# Mutating a minibinder against a Mumia nuclear transport factor 2 family protein

The starting design was a 63-residue minibinder, modelled with its first strand paired along a strand of the target, a nuclear transport factor 2 family protein from Mumia.

Target sequence: MTQSTATSYDTLLSDYLAFWNETDADLRATIAERTFAPGVTYVDPQAEVSGREALSELVGAVHQQLPGARFSPGDLVDGHHDVLRFTWNLGPEGAPDTIVGADVALLTPEGRMSHIVGFIDRAPRA

Starting binder: SERLRLVIEVIPGPDGERTVIQEIKDEDNNVVAKRVTIKRNGKVIRQDEEGPELFNYNFFLFQ

Binder Leu6 and Ile8 made the pairing through backbone hydrogen bonds. Binder Arg5, Arg18 and Lys39 formed salt bridges with target Glu48, Glu53 and Glu57, respectively, while the binder's C-terminal loop lay around target Gln46 and Gln65. All structures and effects here are computed predictions, untested by experiment.

## Val7 to Asn

Changing binder Val7 to Asn had a negative predicted effect. This first-strand valine had rested against target Glu48. Asparagine hydrogen-bonded to that residue's backbone instead, and binder Arg5 lost its packing there too, suggesting that the polar bond was a poor trade.

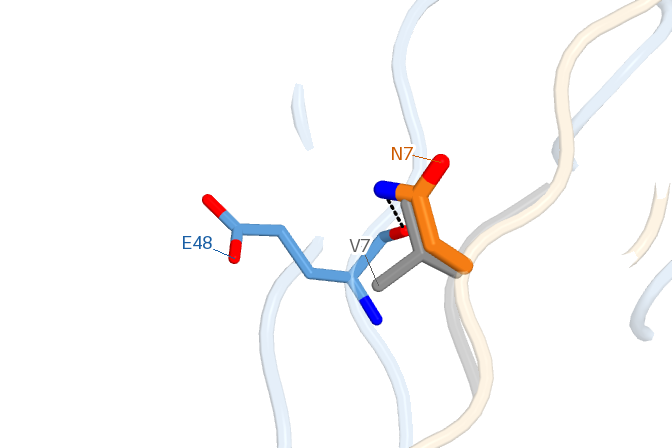
Val7 to Asn beside target Glu48, with the old side chain gray, the new one orange and the target blue. Each close-up shows one of several predicted models, with close polar atoms joined by dashes; the text goes by what most predictions agree on, which may be fewer bonds.

## Arg5 to Lys, Phe59 to Asn, Gln63 to His

This candidate scored below the parent sequence, still the starting design. Lysine kept the salt bridge to target Glu48 but let go of target Gln46. In the loop, asparagine lost the backbone hydrogen bonds to target Gln46 and Gln65, while binder residue 63 stayed peripheral.

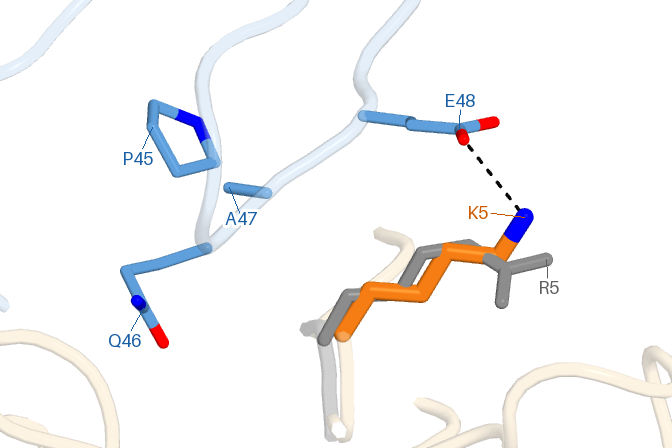
Arg5 to Lys with target Pro45, Gln46, Ala47 and Glu48.

## Leu6 to Phe, Val10 to Ile, Arg18 to Tyr

Together, these mutations were computed to be highly unfavorable. The original residues had supplied strand pairing, packing against target Glu53 and Ala54, and a salt bridge that tyrosine cannot make. The candidate could not be placed reliably, so its contacts were unknown.

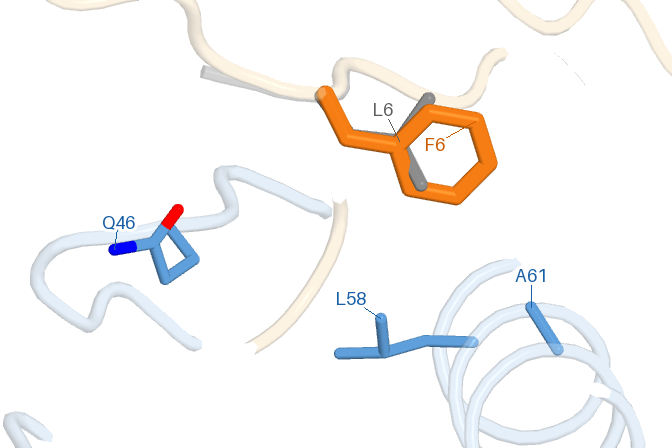
Leu6 to Phe with target Gln46, Leu58 and Ala61.

## Arg5 to Asn, Lys39 to Glu, Leu61 to Met

The predicted effect was negative. Asparagine exchanged the salt bridge to target Glu48 for hydrogen bonds, and methionine lost leucine's hydrophobic contacts with target Leu66 and Ile99. On the third strand, glutamate put a negative charge beside target Glu57, probably turning attraction into repulsion.

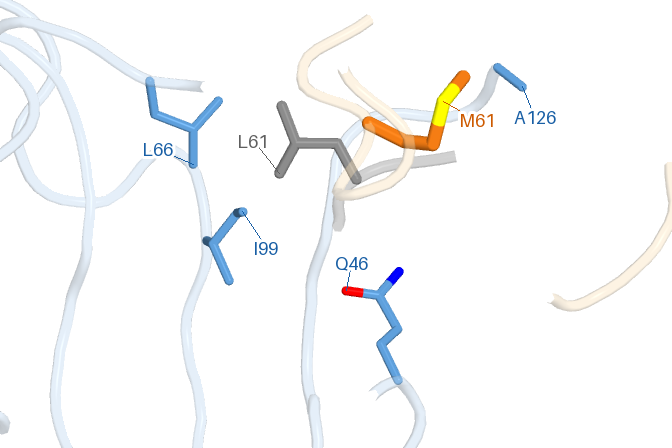
Leu61 to Met with target Gln46, Leu66, Ile99 and Ala126.

## Tyr57 to Phe, Asn58 to Asp, Phe59 to Asn

This candidate scored above the parent sequence and replaced it. Aspartate hydrogen-bonded to target Gln64, while binder residues 57 and 59 gave up their backbone bonds to target Gln65 and binder Phe60 gained one.

The loop also repacked. Binder Leu61 now lay against target Gln46, Ala61, Val62 and Gln65, and binder Phe62 moved from the target's C-terminus to a hydrophobic patch of target Val62, Leu66, Leu90 and Ile99. That rearrangement may explain the gain, though no single mutation can be credited.

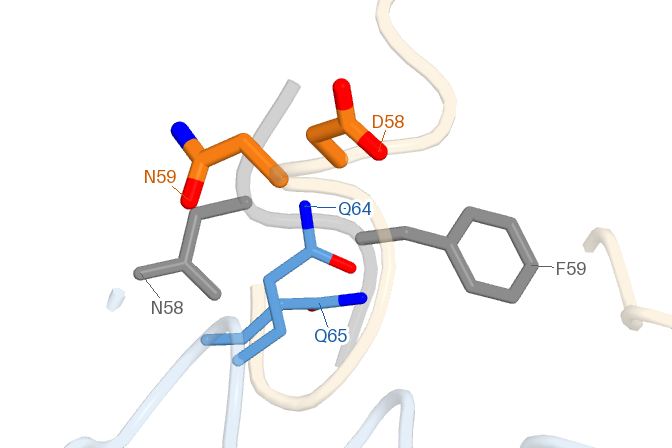
Asn58 to Asp and Phe59 to Asn near target Gln64 and Gln65, with the old binder overlaid on the new pose.

## Lys39 to Tyr, Phe60 to Asn, Leu61 to Asn

These mutations scored far below the new parent sequence. No dependable binding arrangement emerged. Plausible causes were removing the charge facing target Glu57 and making two hydrophobic loop residues polar, including the leucine against target Ala61 and Val62.

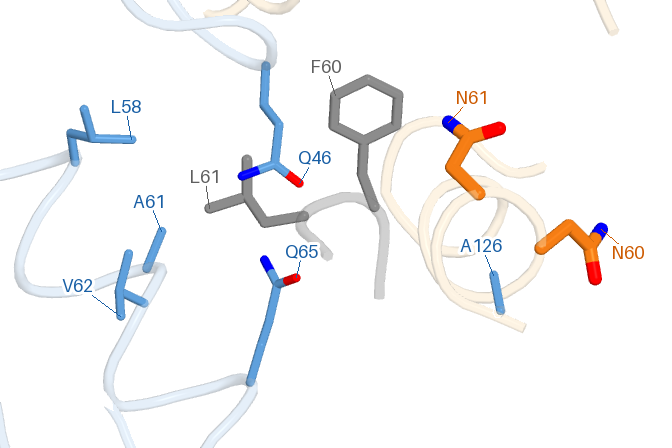
Leu61 to Asn and Phe60 to Asn, overlaid on the earlier pose, with target Gln46, Leu58, Ala61, Val62 and Gln65.

## Arg5 to Tyr, Glu9 to Leu, Phe62 to Met

The predicted effect was strongly negative. Binder Glu9 had only grazed the target, but arginine had paired with target Glu48 and phenylalanine had covered the hydrophobic patch. Either loss could have mattered, although the candidate's placement was too uncertain to tell.

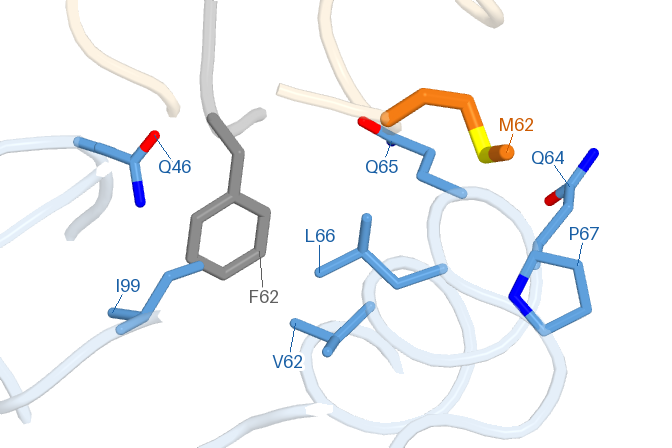
Phe62 to Met, overlaid on the earlier pose, with target residues including Val62, Leu66 and Ile99.

## Val7 to Phe, Arg18 to Glu, Phe57 to Tyr

This combination was computed to be very unfavorable. Reversing the charge at binder position 18, on the second strand, removed the salt bridge to target Glu53. Binder Phe7 still leaned on target Glu48, but binder Arg5 lost its bridge there. Tyrosine only brushed target Gln65, whose bond to the binder's Phe60 backbone disappeared.

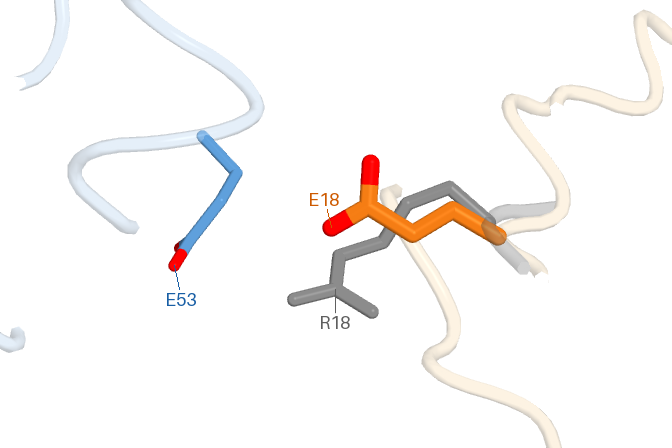
Arg18 to Glu with target Glu53.

## Phe60 to Trp

Tryptophan at binder position 60 scored below the parent sequence. Where phenylalanine had offered just a backbone bond to target Gln65, tryptophan engaged target Gln46, Leu58 and Val62. However, binder Leu61 lost target Ala61 and binder Phe62 lost target Val62, so the larger ring seemingly displaced its neighbors.

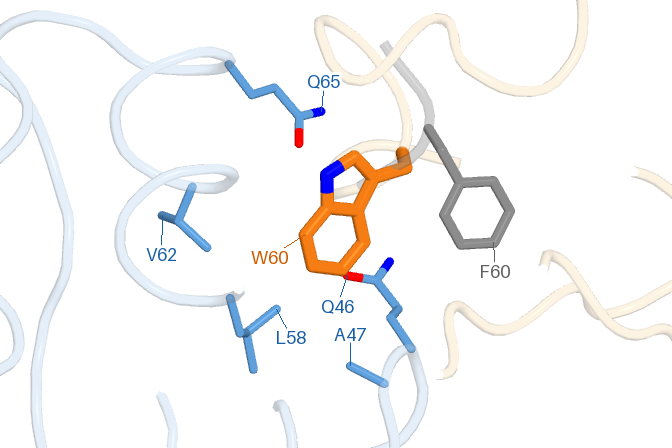
Phe60 to Trp with target Gln46, Ala47, Leu58, Val62 and Gln65.

## Val7 to Ile, Val10 to Ala, Phe57 to Tyr

A large negative effect was predicted for this candidate. Isoleucine preserved the contact with target Glu48, while the shorter alanine kept target Glu53 but no longer reached target Ala54. Tyrosine settled against target Ala61, and binder Phe60 lost its backbone bond to target Gln65.

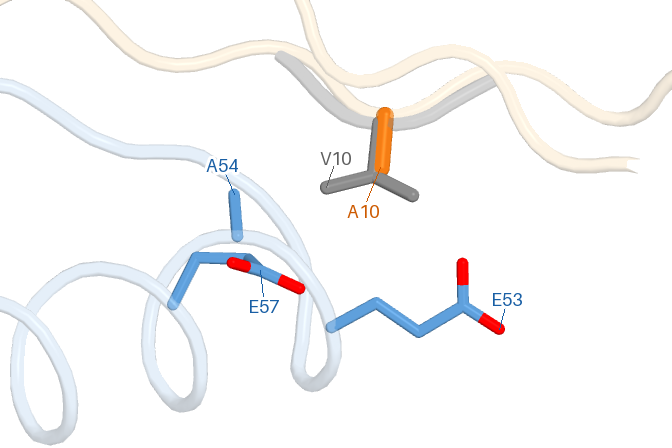
Val10 to Ala with target Glu53, Ala54 and Glu57.

## Lys39 to Arg, Phe57 to Tyr, Leu61 to Val

The candidate scored far below the parent sequence. Arginine retained the salt bridge to target Glu57, which points toward the loop as the cause. There, valine kept only target Gln46 of leucine's partners, tyrosine lay against target Ala61 and Gln65, and binder Phe60 again lost its bond to the latter.

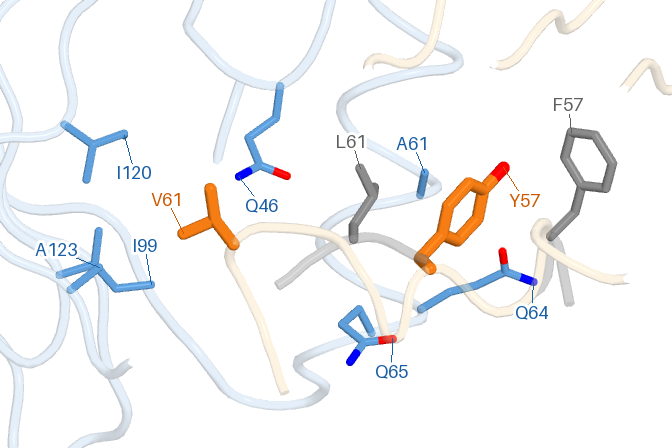
Leu61 to Val and Phe57 to Tyr near target Gln46, Ala61 and Gln65, with the old binder overlaid on the new pose.

## Val20 to Ile, Lys39 to Ser, Leu61 to Tyr

These mutations were computed to be strongly unfavorable. Isoleucine maintained second-strand packing against target Glu57, but serine lost the salt bridge to it. Tyrosine made extensive contacts, including a hydrogen bond to target Asp44, yet these did not rescue the combination.

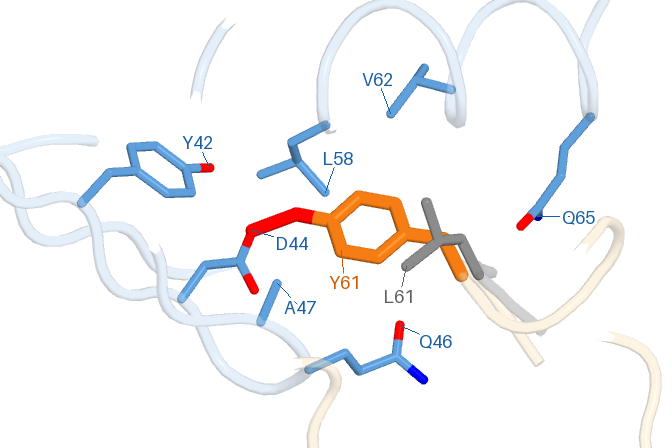
Leu61 to Tyr with target residues including Asp44, Gln46, Ala47, Leu58 and Val62.

## Leu61 to Arg

On its own, Leu61 to Arg had a negative predicted effect. Arginine gained a salt bridge to target Asp44 but abandoned leucine's packing against target Ala61, Val62 and Gln65, and binder Phe62 lost target Leu90. Covering the target helix appeared more valuable than the added charge pair.

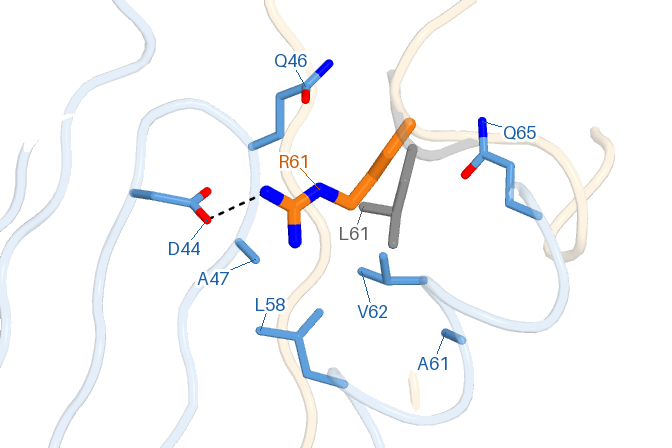
Leu61 to Arg with target residues including Asp44, Leu58, Ala61 and Val62.

## Gln22 to Glu

This second-strand mutation was computed to be favorable and joined the parent sequence. Neither side chain made a lasting target contact, so direct interactions did not explain the result. Elsewhere, binder Leu61 traded target Gln46 for the hydrophobic target Leu58, possibly an indirect benefit.

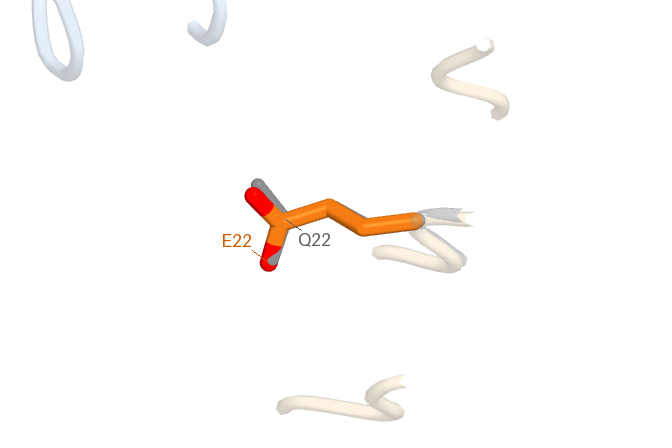
Gln22 to Glu, with no target residue near enough to draw.

## Asp58 to Phe

Phenylalanine here scored far below the updated parent sequence. Aspartate had rested against target Gln64, whereas its replacement made a backbone bond to target Gln65. Binder Phe60 lost its own bond to that residue, and binder Leu61 left target Leu58 and Ala61, suggesting that the bulky ring unsettled the loop.

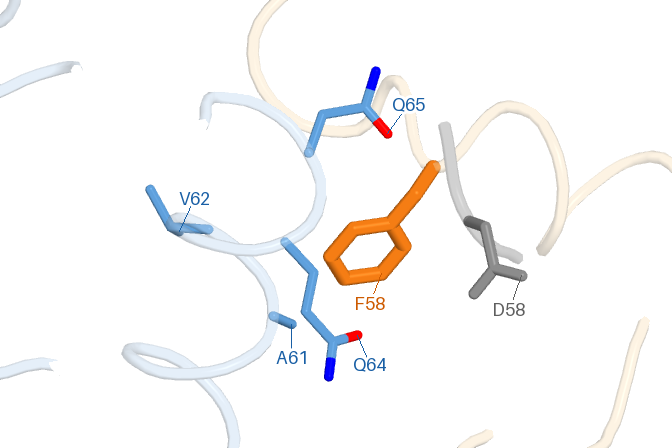
Asp58 to Phe with target Ala61, Val62, Gln64 and Gln65.

## Phe57 to Tyr

Restoring the original tyrosine alone had a strongly negative predicted effect. It kept the backbone bond that phenylalanine by then made to target Gln65 and added packing against target Ala61 and Gln65. However, binder Phe60 lost its backbone bond and binder Leu61 lost target Leu58. One extra hydroxyl apparently shifted the loop, which may also have hurt the earlier candidates carrying this mutation.

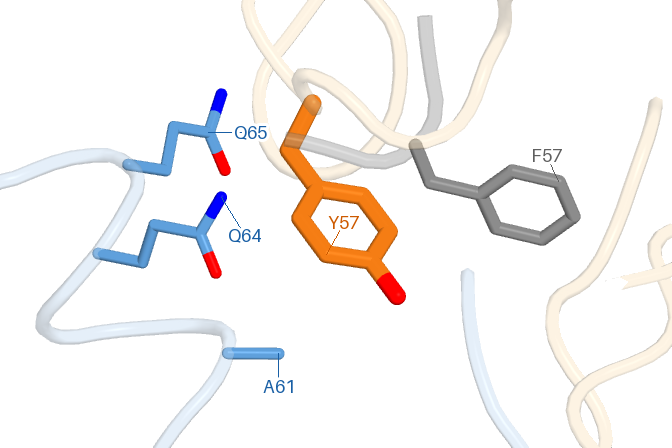
Phe57 to Tyr near target Ala61, Gln64 and Gln65, with the old binder overlaid on the new pose.

## The final design and what the target wants

The best design carried Tyr57 to Phe, Asn58 to Asp, Phe59 to Asn and Gln22 to Glu. It scored far above the start, with a confidently predicted interface.

Final binder: SERLRLVIEVIPGPDGERTVIEEIKDEDNNVVAKRVTIKRNGKVIRQDEEGPELFNFDNFLFQ

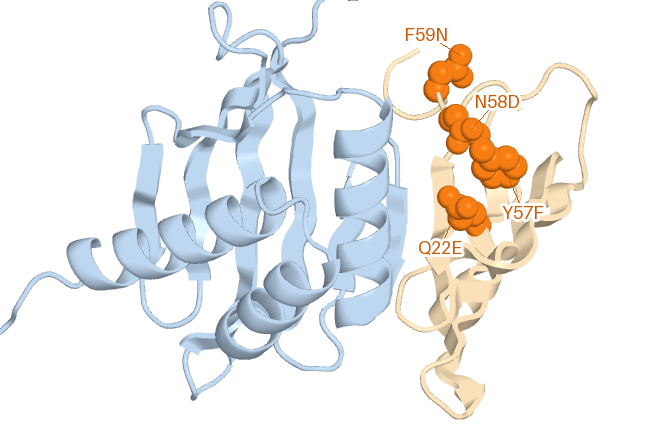
The final complex, with the target pale blue, the binder pale orange and the mutated side chains as orange spheres.

The predictions favored a binder that pairs with the target's strand through Leu6 and Ile8, supported by compact hydrophobic side chains at binder positions 7, 10 and 20. They also favored positive charges at binder positions 5, 18 and 39, facing target Glu48, Glu53 and Glu57, although those positions were only mutated in combinations.

In the binder's loop, the preferred arrangement had Phe57, Asp58 beside target Gln64, a backbone bond from Phe60 to target Gln65, Leu61 against the target helix and Phe62 on the hydrophobic patch. The predictions argued against asparagine at binder position 7, tyrosine at 57 in the remodelled loop, phenylalanine at 58, tryptophan at 60 and arginine at 61. Each made a new contact while its neighbors lost existing ones.